The starting design was a nanobody directed at a YCII-related domain-containing protein from unclassified Austwickia.

Target sequence: MPFYAVQYTYTDDAQALEAGRPAHRDYIRSFVEPGLLRASGPYPGADPDSALLIFKADSEKIVQDIIENDPFTRDHLIARHSIHEWRPLIGVFADELDD

Starting nanobody, numbered sequentially along the chain: DVQLVESGGGLVQAGGSLRLSCAASGFTLSSFIMYWGRQAPGKGREWVSGIFPSSDSKAYASSVKGRFTISRDNAKNTLYLQMNNLKPEDTALYYCVKRPGGPRRERGPGGSKTYWGQGTQVTVSS

Structure prediction before any mutation:
């Protein structure tokens, strides 16, 4: 099951982001129990505001579906995103790699 | 009011099949990520399978892949789990789950919360 690194770049609408953050956090947190979300957090001090999300999923399509259904995406608060397959060869996730 | 009502559980011999249903009300099922979970006696909750609204993508736990199929009927607002080649280890209370998210108009009070059904018992005898 591959890992995927996702980066979000947010819009500059700070009031809308703050208003939508509880729904976004609940949405993203809900993937922890299924094992699909391995880590998520903002880049402190980044300009524009941005975040990293680490997924473990059977395909990039599943990751795309997660992003498309994010309340932040639905409310047009994500200016852009990227998805890259990621291999955590060194670190605490290394034991979860399928060779 | 969000409601999830599971049905179709029962007693079945190993190797048998069952089809579970989850009738949803108070929201448009096809607009949300939905999944099935289960809880065996004395064990924690286990995620079984999930289905995505926009692409109809499906995901399965490794323990059920190839044996279980998740699906939905949007006209009936109902989620299904077809369980084939059942094993005694599949004995559990099966429940459907509404994930947070979805369209903004569906995310009113409770749209940001996870909801669980009460569950339907599946017992697989050897």
């Amino acid at each position: 099951m591959p890992f995927y690194a996702v980066q979000y770049t947010y819009t500059d609408d700070a009031q809308a982001l703050e208003a939508g953050r509880p729904a976004h956090r609940d949405y993203i947190r809900s993937f922890v129990e299924p094992g699909l979300l391995r880590a998520s957090g903002p880049y402190p001090g980044a300009d524009p505001d941005s975040a990293l999300l680490i997924f473990k999923a059977d395909s990039e399509k599943i990751v795309q579906d997660i992003i498309e259904n994010d309340p932040f995406t639905r409310d047009h608060l994500i200016a852009r995103h990227s998805i890259h397959e990621w291999r955590p060869l060194i670190g605490v996730f290394a034991d979860e790699l399928d060779d | 009011d969000v409601q999830l009502v599971e049905s179709g559980g029962g007693l079945v011999q190993a190797g048998g099949s069952l089809r579970l249903s989850c009738a949803a009300s108070g929201f448009t099922l096809s607009s949300f990520i939905m999944y099935w979970g289960r809880q065996a006696p004395g064990k924690g909750r286990e995620w079984v399978s999930g289905i995505f609204p926009s692409s109809d993508s499906k995901a399965y736990a490794s323990s059920v892949k190839g044996r279980f199929t998740i699906s939905r009927d949007n006209a009936k607002n109902t989620l299904y789990l077809q369980m084939n080649n059942l094993k005694p280890e599949d004995t559990a209370l099966y429940y459907c789950v509404k994930r947070p998210g979805g369209p903004r108009r569906e995310r009113g009070p409770g749209g940001s919360k996870t909801y669980w059904g009460q569950g339907t018992q599946v017992t697989v005898s050897s």

None of these binders was made or tested, so every structure and outcome here is a computed prediction.

The nanobody sat on a largely helical face of the target. Its CDR1 reached target Y27, F31 and E33, while CDR2 lay along the helix bearing target I62, D65 and N69. CDR3 ran from target D26 and S30 across to D75, and framework W47 rested on target P34. All substitutions below were in the binder.

## Variant 1: I33L/S55K/S112R

Binder I33 packed against target Y27 and F31, S55 hydrogen-bonded to target D65, and S112 grazed target A23 and D26. Together, the substitutions left predicted binding about level, and the starting design remained the running best.

R112 lay against target P22, A23 and D26, but L33 kept only F31, and K55 found no lasting partner. Binder K65 also lost its salt bridge to target D58. Gains and losses may have cancelled.

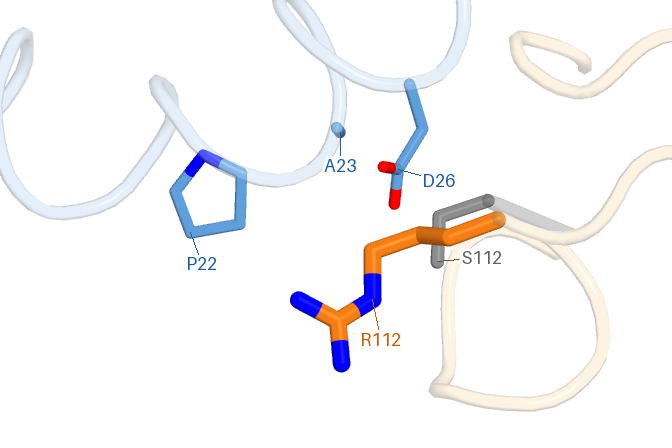
S112R beside target P22, A23 and D26, with the old side chain gray, the new one orange and target residues blue. Here and below, any dashes link polar atoms that lie close in one sampled model; the description keeps to bonds found in a majority of the models.

## Variant 2: S55D

Here the serine bonded to target D65 was changed alone. With S55D, the nanobody was likely a poorer binder than the running best.

No reliable pose emerged. A carboxylate placed beside target D65 would plausibly be repelled.

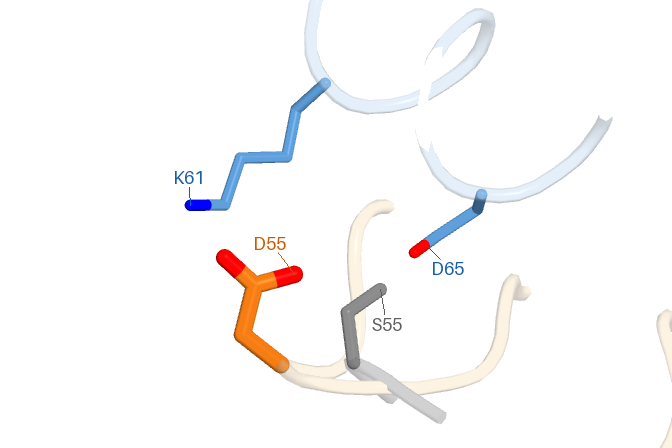
S55D with target K61 and D65.

## Variant 3: S57T/R99L

Binder S57 hydrogen-bonded to target D65, and R99 to the side chain and backbone of target S30. The outcome was a predicted gain in binding, and this became the running best.

T57 kept the bond to D65 and added packing, while L99 settled against target F31. Leucine may suit that aromatic surface better than arginine, though either substitution could have supplied the gain.

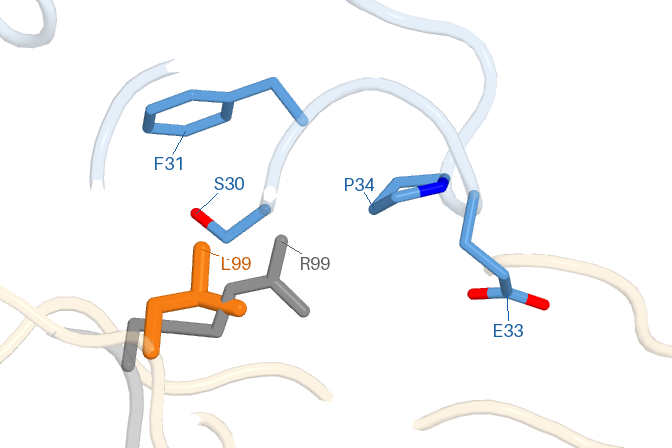
R99L with target S30, F31, E33 and P34.

## Variant 4: S112D

Binder S112 only brushed target D26. With aspartate there, predicted binding moved downward, and the substitution was dropped.

D112 made the same faint contact, so it probably brought like charges together with nothing in return.

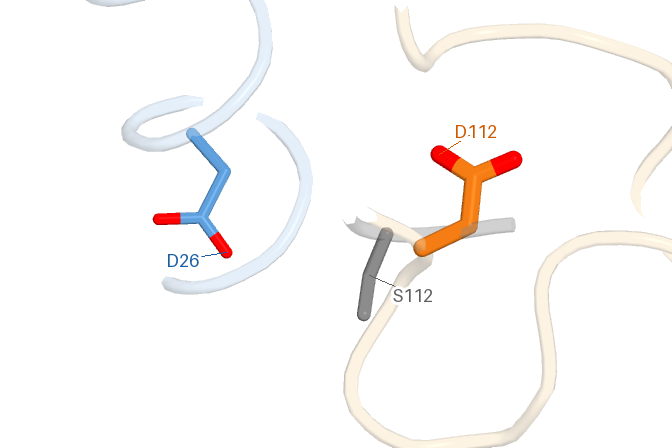
S112D beside target D26.

## Variant 5: I33T/P53I/P103S

Binder I33 lay against target Y27 and F31, P53 against target N69, and P103 had no steady partner. This variant was likely a far better binder, and it became the running best.

The pose shifted. T33 just reached target N69, and S103 skimmed target R74 and D75. I53 packed against R74 and made a backbone hydrogen bond to N69. Binder Y35 now packed on target S30 and F31 and bonded to the S30 backbone, while S55 and T57 let go of target D65.

Replacing proline frees a backbone NH, and a smaller residue at 33 may have let Y35 approach. No single substitution could be credited.

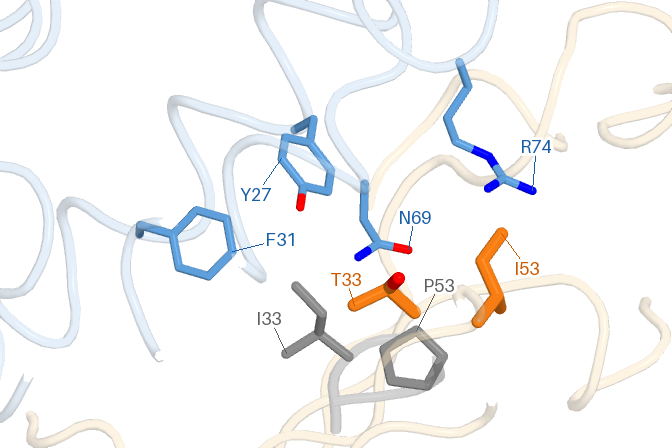
I33T and P53I with target Y27, F31, N69 and R74.

## Variant 6: L99I/G102T

Binder L99 now nestled against target Y27, S30 and F31, and G102 lightly touched target P71, R74 and D75. The result was a large predicted loss of binding, and neither substitution was kept.

The variant had no dependable pose. Both new residues branch close to the backbone, which might have distorted CDR3.

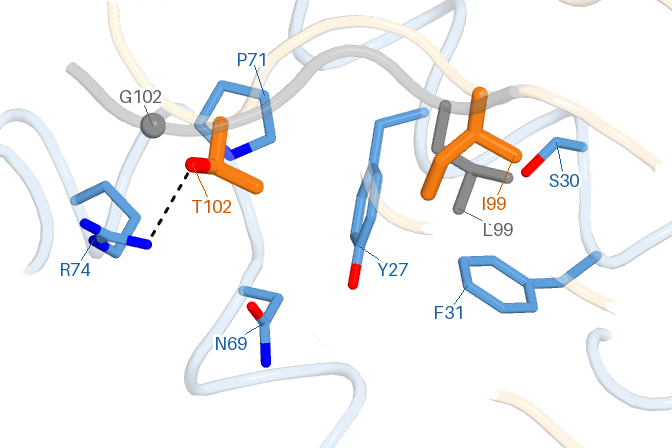
L99I and G102T with target Y27, S30, F31, N69, P71 and R74.

## Variant 7: T114I

Binder T114 hydrogen-bonded to the backbone of target D26. With isoleucine in its place, predicted binding fell sharply.

No trustworthy pose remained. Isoleucine keeps threonine's branching but adds bulk and lacks the hydroxyl, suggesting that this small polar anchor mattered.

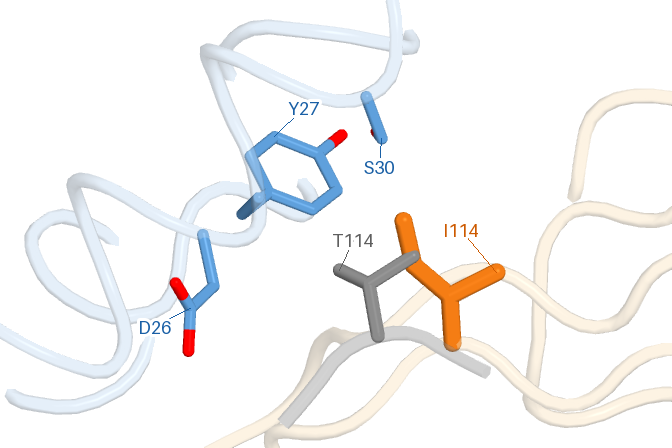
T114I with target D26, Y27 and S30.

## Variant 8: L99N/S103N

These replaced the leucine against target Y27, S30 and F31, and the serine at the edge of target R74 and D75. The variant was likely a much poorer binder than the running best.

Its placement was uncertain. A short polar amide would probably cover the aromatic patch poorly, although N103 may have contributed.

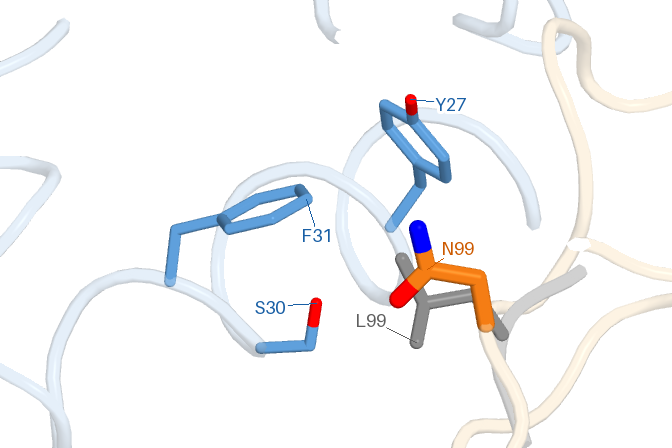
L99N, laid onto the earlier pose, with target Y27, S30 and F31.

## Variant 9: L99Y/S103R

The same two residues, one on the aromatic patch and one near target R74 and D75, now gave way to larger ones. The outcome was a steep loss of predicted binding.

Again no pose was convincing. Tyrosine may have been too large, or arginine unwelcome beside target R74.

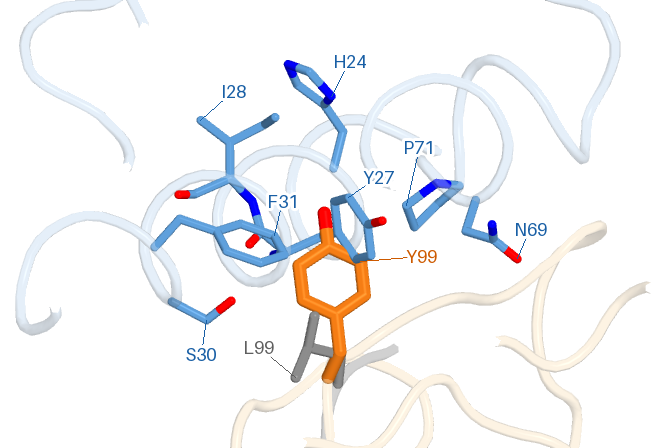
L99Y, laid onto the earlier pose, with target H24, Y27, I28, S30, F31, N69 and P71.

## Variant 10: P100W

Binder P100 fitted against target A23, D26 and Y27. Tryptophan sent predicted binding far downward, and proline stayed.

W100 kept Y27 and reached target P71, but left A23 and D26, and binder Y35 lost its packing on target S30. New hydrogen bonds from binder T33 and T114 did not compensate. The compact, rigid proline probably fitted this helix better.

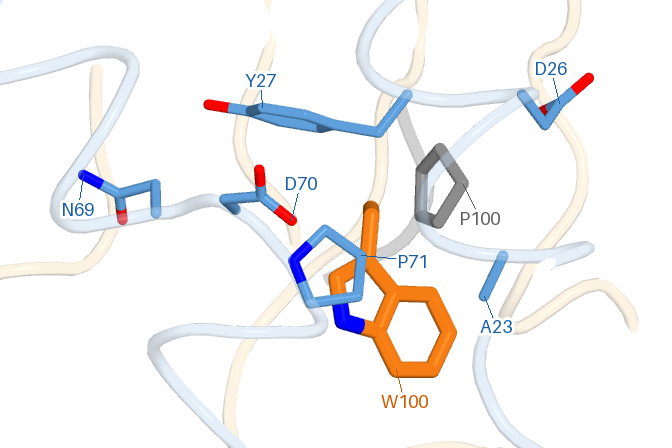
P100W with target A23, D26, Y27, N69, D70 and P71.

## Variant 11: F52T/T57M/S112E

Binder F52 covered target D65, I66 and N69, T57 grazed target K61 and D65, and S112 rested on target A23. This combination was likely far weaker than the running best.

It could not be placed reliably. Losing the aromatic ring could explain that, as could another acid near target D26.

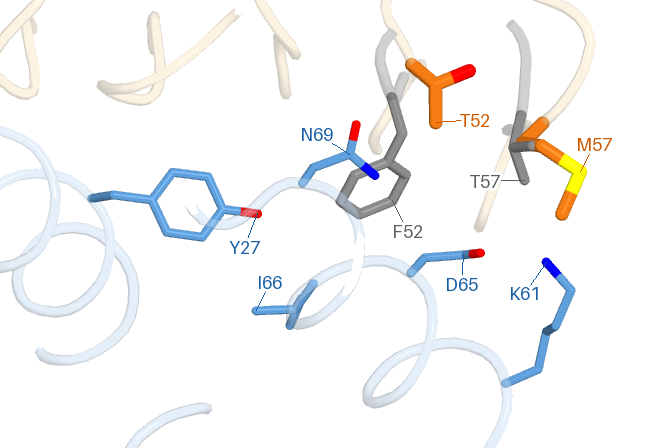
F52T and T57M, laid onto the earlier pose, with target Y27, K61, D65, I66 and N69.

## Variant 12: I53G/T57Q/A59H

Binder I53 engaged target N69 and R74, while T57 brushed target K61 and D65, and A59 brushed target I62 and D65. The outcome was no real change in predicted binding, so the running best stood.

H59 packed along target K61, I62 and D65 and hydrogen-bonded to D65, which Q57 also contacted. G53, however, only grazed N69, and binder Y35 left target F31. New contacts at one end of CDR2 seemed to offset the losses.

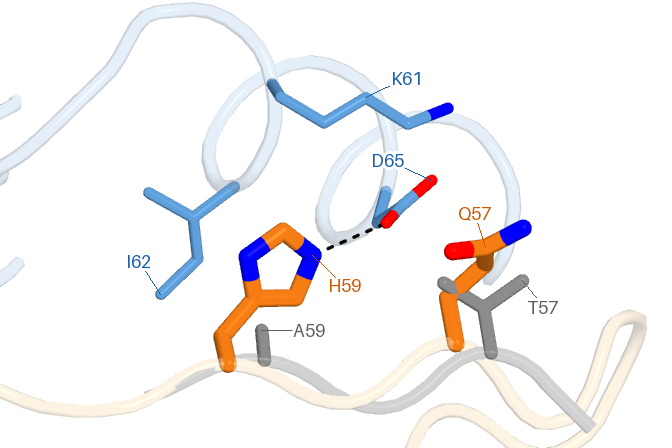
A59H and T57Q with target K61, I62 and D65.

## Variant 13: L99M/R107S

Binder L99 sat on the aromatic patch, while R107 packed on target A23 and formed a salt bridge with target D75. Predicted binding dropped a long way, and the pair was discarded.

M99 retained all of leucine's partners, but S107 held nothing, and binder R104 lost its backbone bond to D75. That pointed toward the missing arginine, without isolating it.

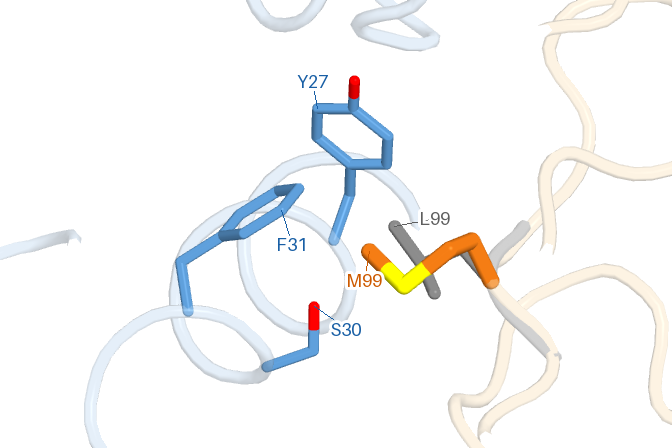
L99M with target Y27, S30 and F31.

## Variant 14: L99Q/R107K

The same leucine on target Y27 and F31 was replaced, along with the arginine paired with target D75. This was likely a much poorer binder than the running best.

Q99 still packed on both rings and hydrogen-bonded to target S30, but K107 had no steady contact, and binder Y35 slipped off F31. Positive charge alone apparently could not replace arginine's reach and broad guanidinium group, though Q99 may have shared the blame.

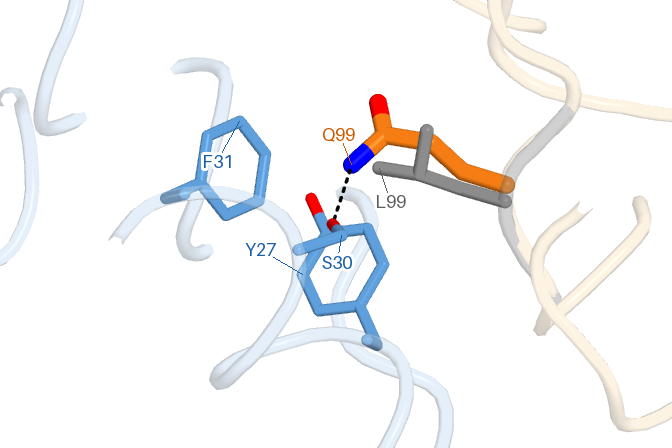
L99Q with target Y27, S30 and F31.

## Variant 15: T33N/S103A/K113N

All three binder residues made only glancing contacts: T33 with target N69, S103 with target R74 and D75, and K113 with target D26. The outcome was a large predicted loss.

No credible pose was found, and the old contacts were too slight to explain why.

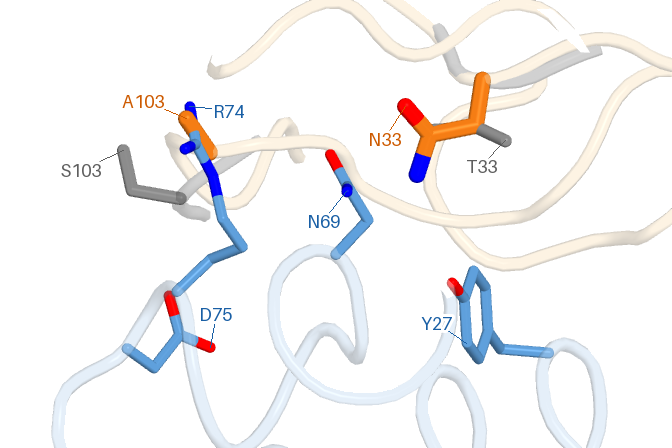
S103A and T33N, laid onto the earlier pose, with target Y27, N69, R74 and D75.

## Variant 16: Y35T/T57D/T114N

Binder Y35 spanned target S30, F31 and P34, T57 skimmed target K61 and D65, and T114 bonded to the target D26 backbone. Predicted binding went steeply downward, leaving the running best in place.

The nanobody adopted a different pose, with T35 hardly reaching S30, D57 paired with target R74, and N114 against target E33. Removing two anchors at once probably released the earlier arrangement.

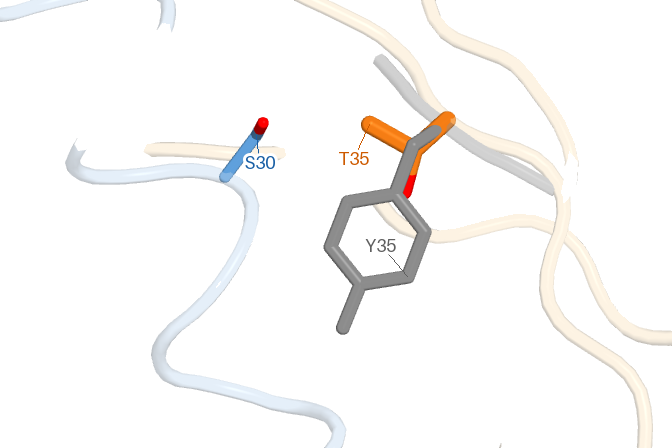
Y35T, with the old binder laid onto the new pose, beside target S30.

## Variant 17: S55K

In the running best, binder S55 had no steady partner. With lysine there, the nanobody was likely a better binder, and this became the running best.

K55 formed a salt bridge with target E68, and binder T33 gained a hydrogen bond to target N69. The same lysine had found no partner in variant 1, so the shifted pose may have brought E68 within reach.

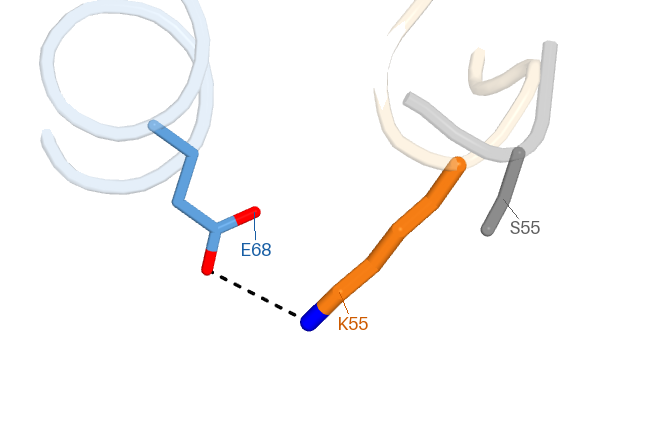
S55K with target E68.

## What this target wanted

The best design overall carried I33T/P53I/S55K/S57T/R99L/P103S. It was predicted to bind far better than the start, with a confidently modelled interface.

Final sequence: DVQLVESGGGLVQAGGSLRLSCAASGFTLSSFTMYWGRQAPGKGREWVSGIFISKDTKAYASSVKGRFTISRDNAKNTLYLQMNNLKPEDTALYYCVKLPGGSRRERGPGGSKTYWGQGTQVTVSS

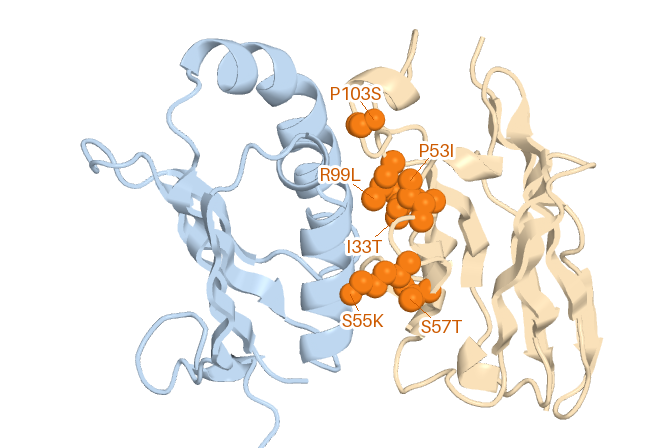
The final complex, with the target pale blue, the binder pale orange and side chains that differ from the start as orange spheres.

The predictions favored covering target Y27, S30 and F31 with an aromatic Y35, a medium-sized hydrophobic L99 and a compact P100. Every replacement of L99 came with a second substitution, so its exact requirements stayed uncertain. Binder F52 and framework W47 extended the packing toward target I66 and P34.

Around that core, they favored well-placed polar groups: the T114 hydroxyl at the target D26 backbone, arginine at 107 for target D75, and lysine at 55 for target E68. Binder T33, S54 and the backbone of I53 converged on target N69.

They disfavored acids at binder 55 and 112, near target D65 and D26, a bulky ring at 100, and isoleucine at 114. Variants that removed Y35, F52 or R107 also fared badly, and new contacts elsewhere did not make up for those anchors.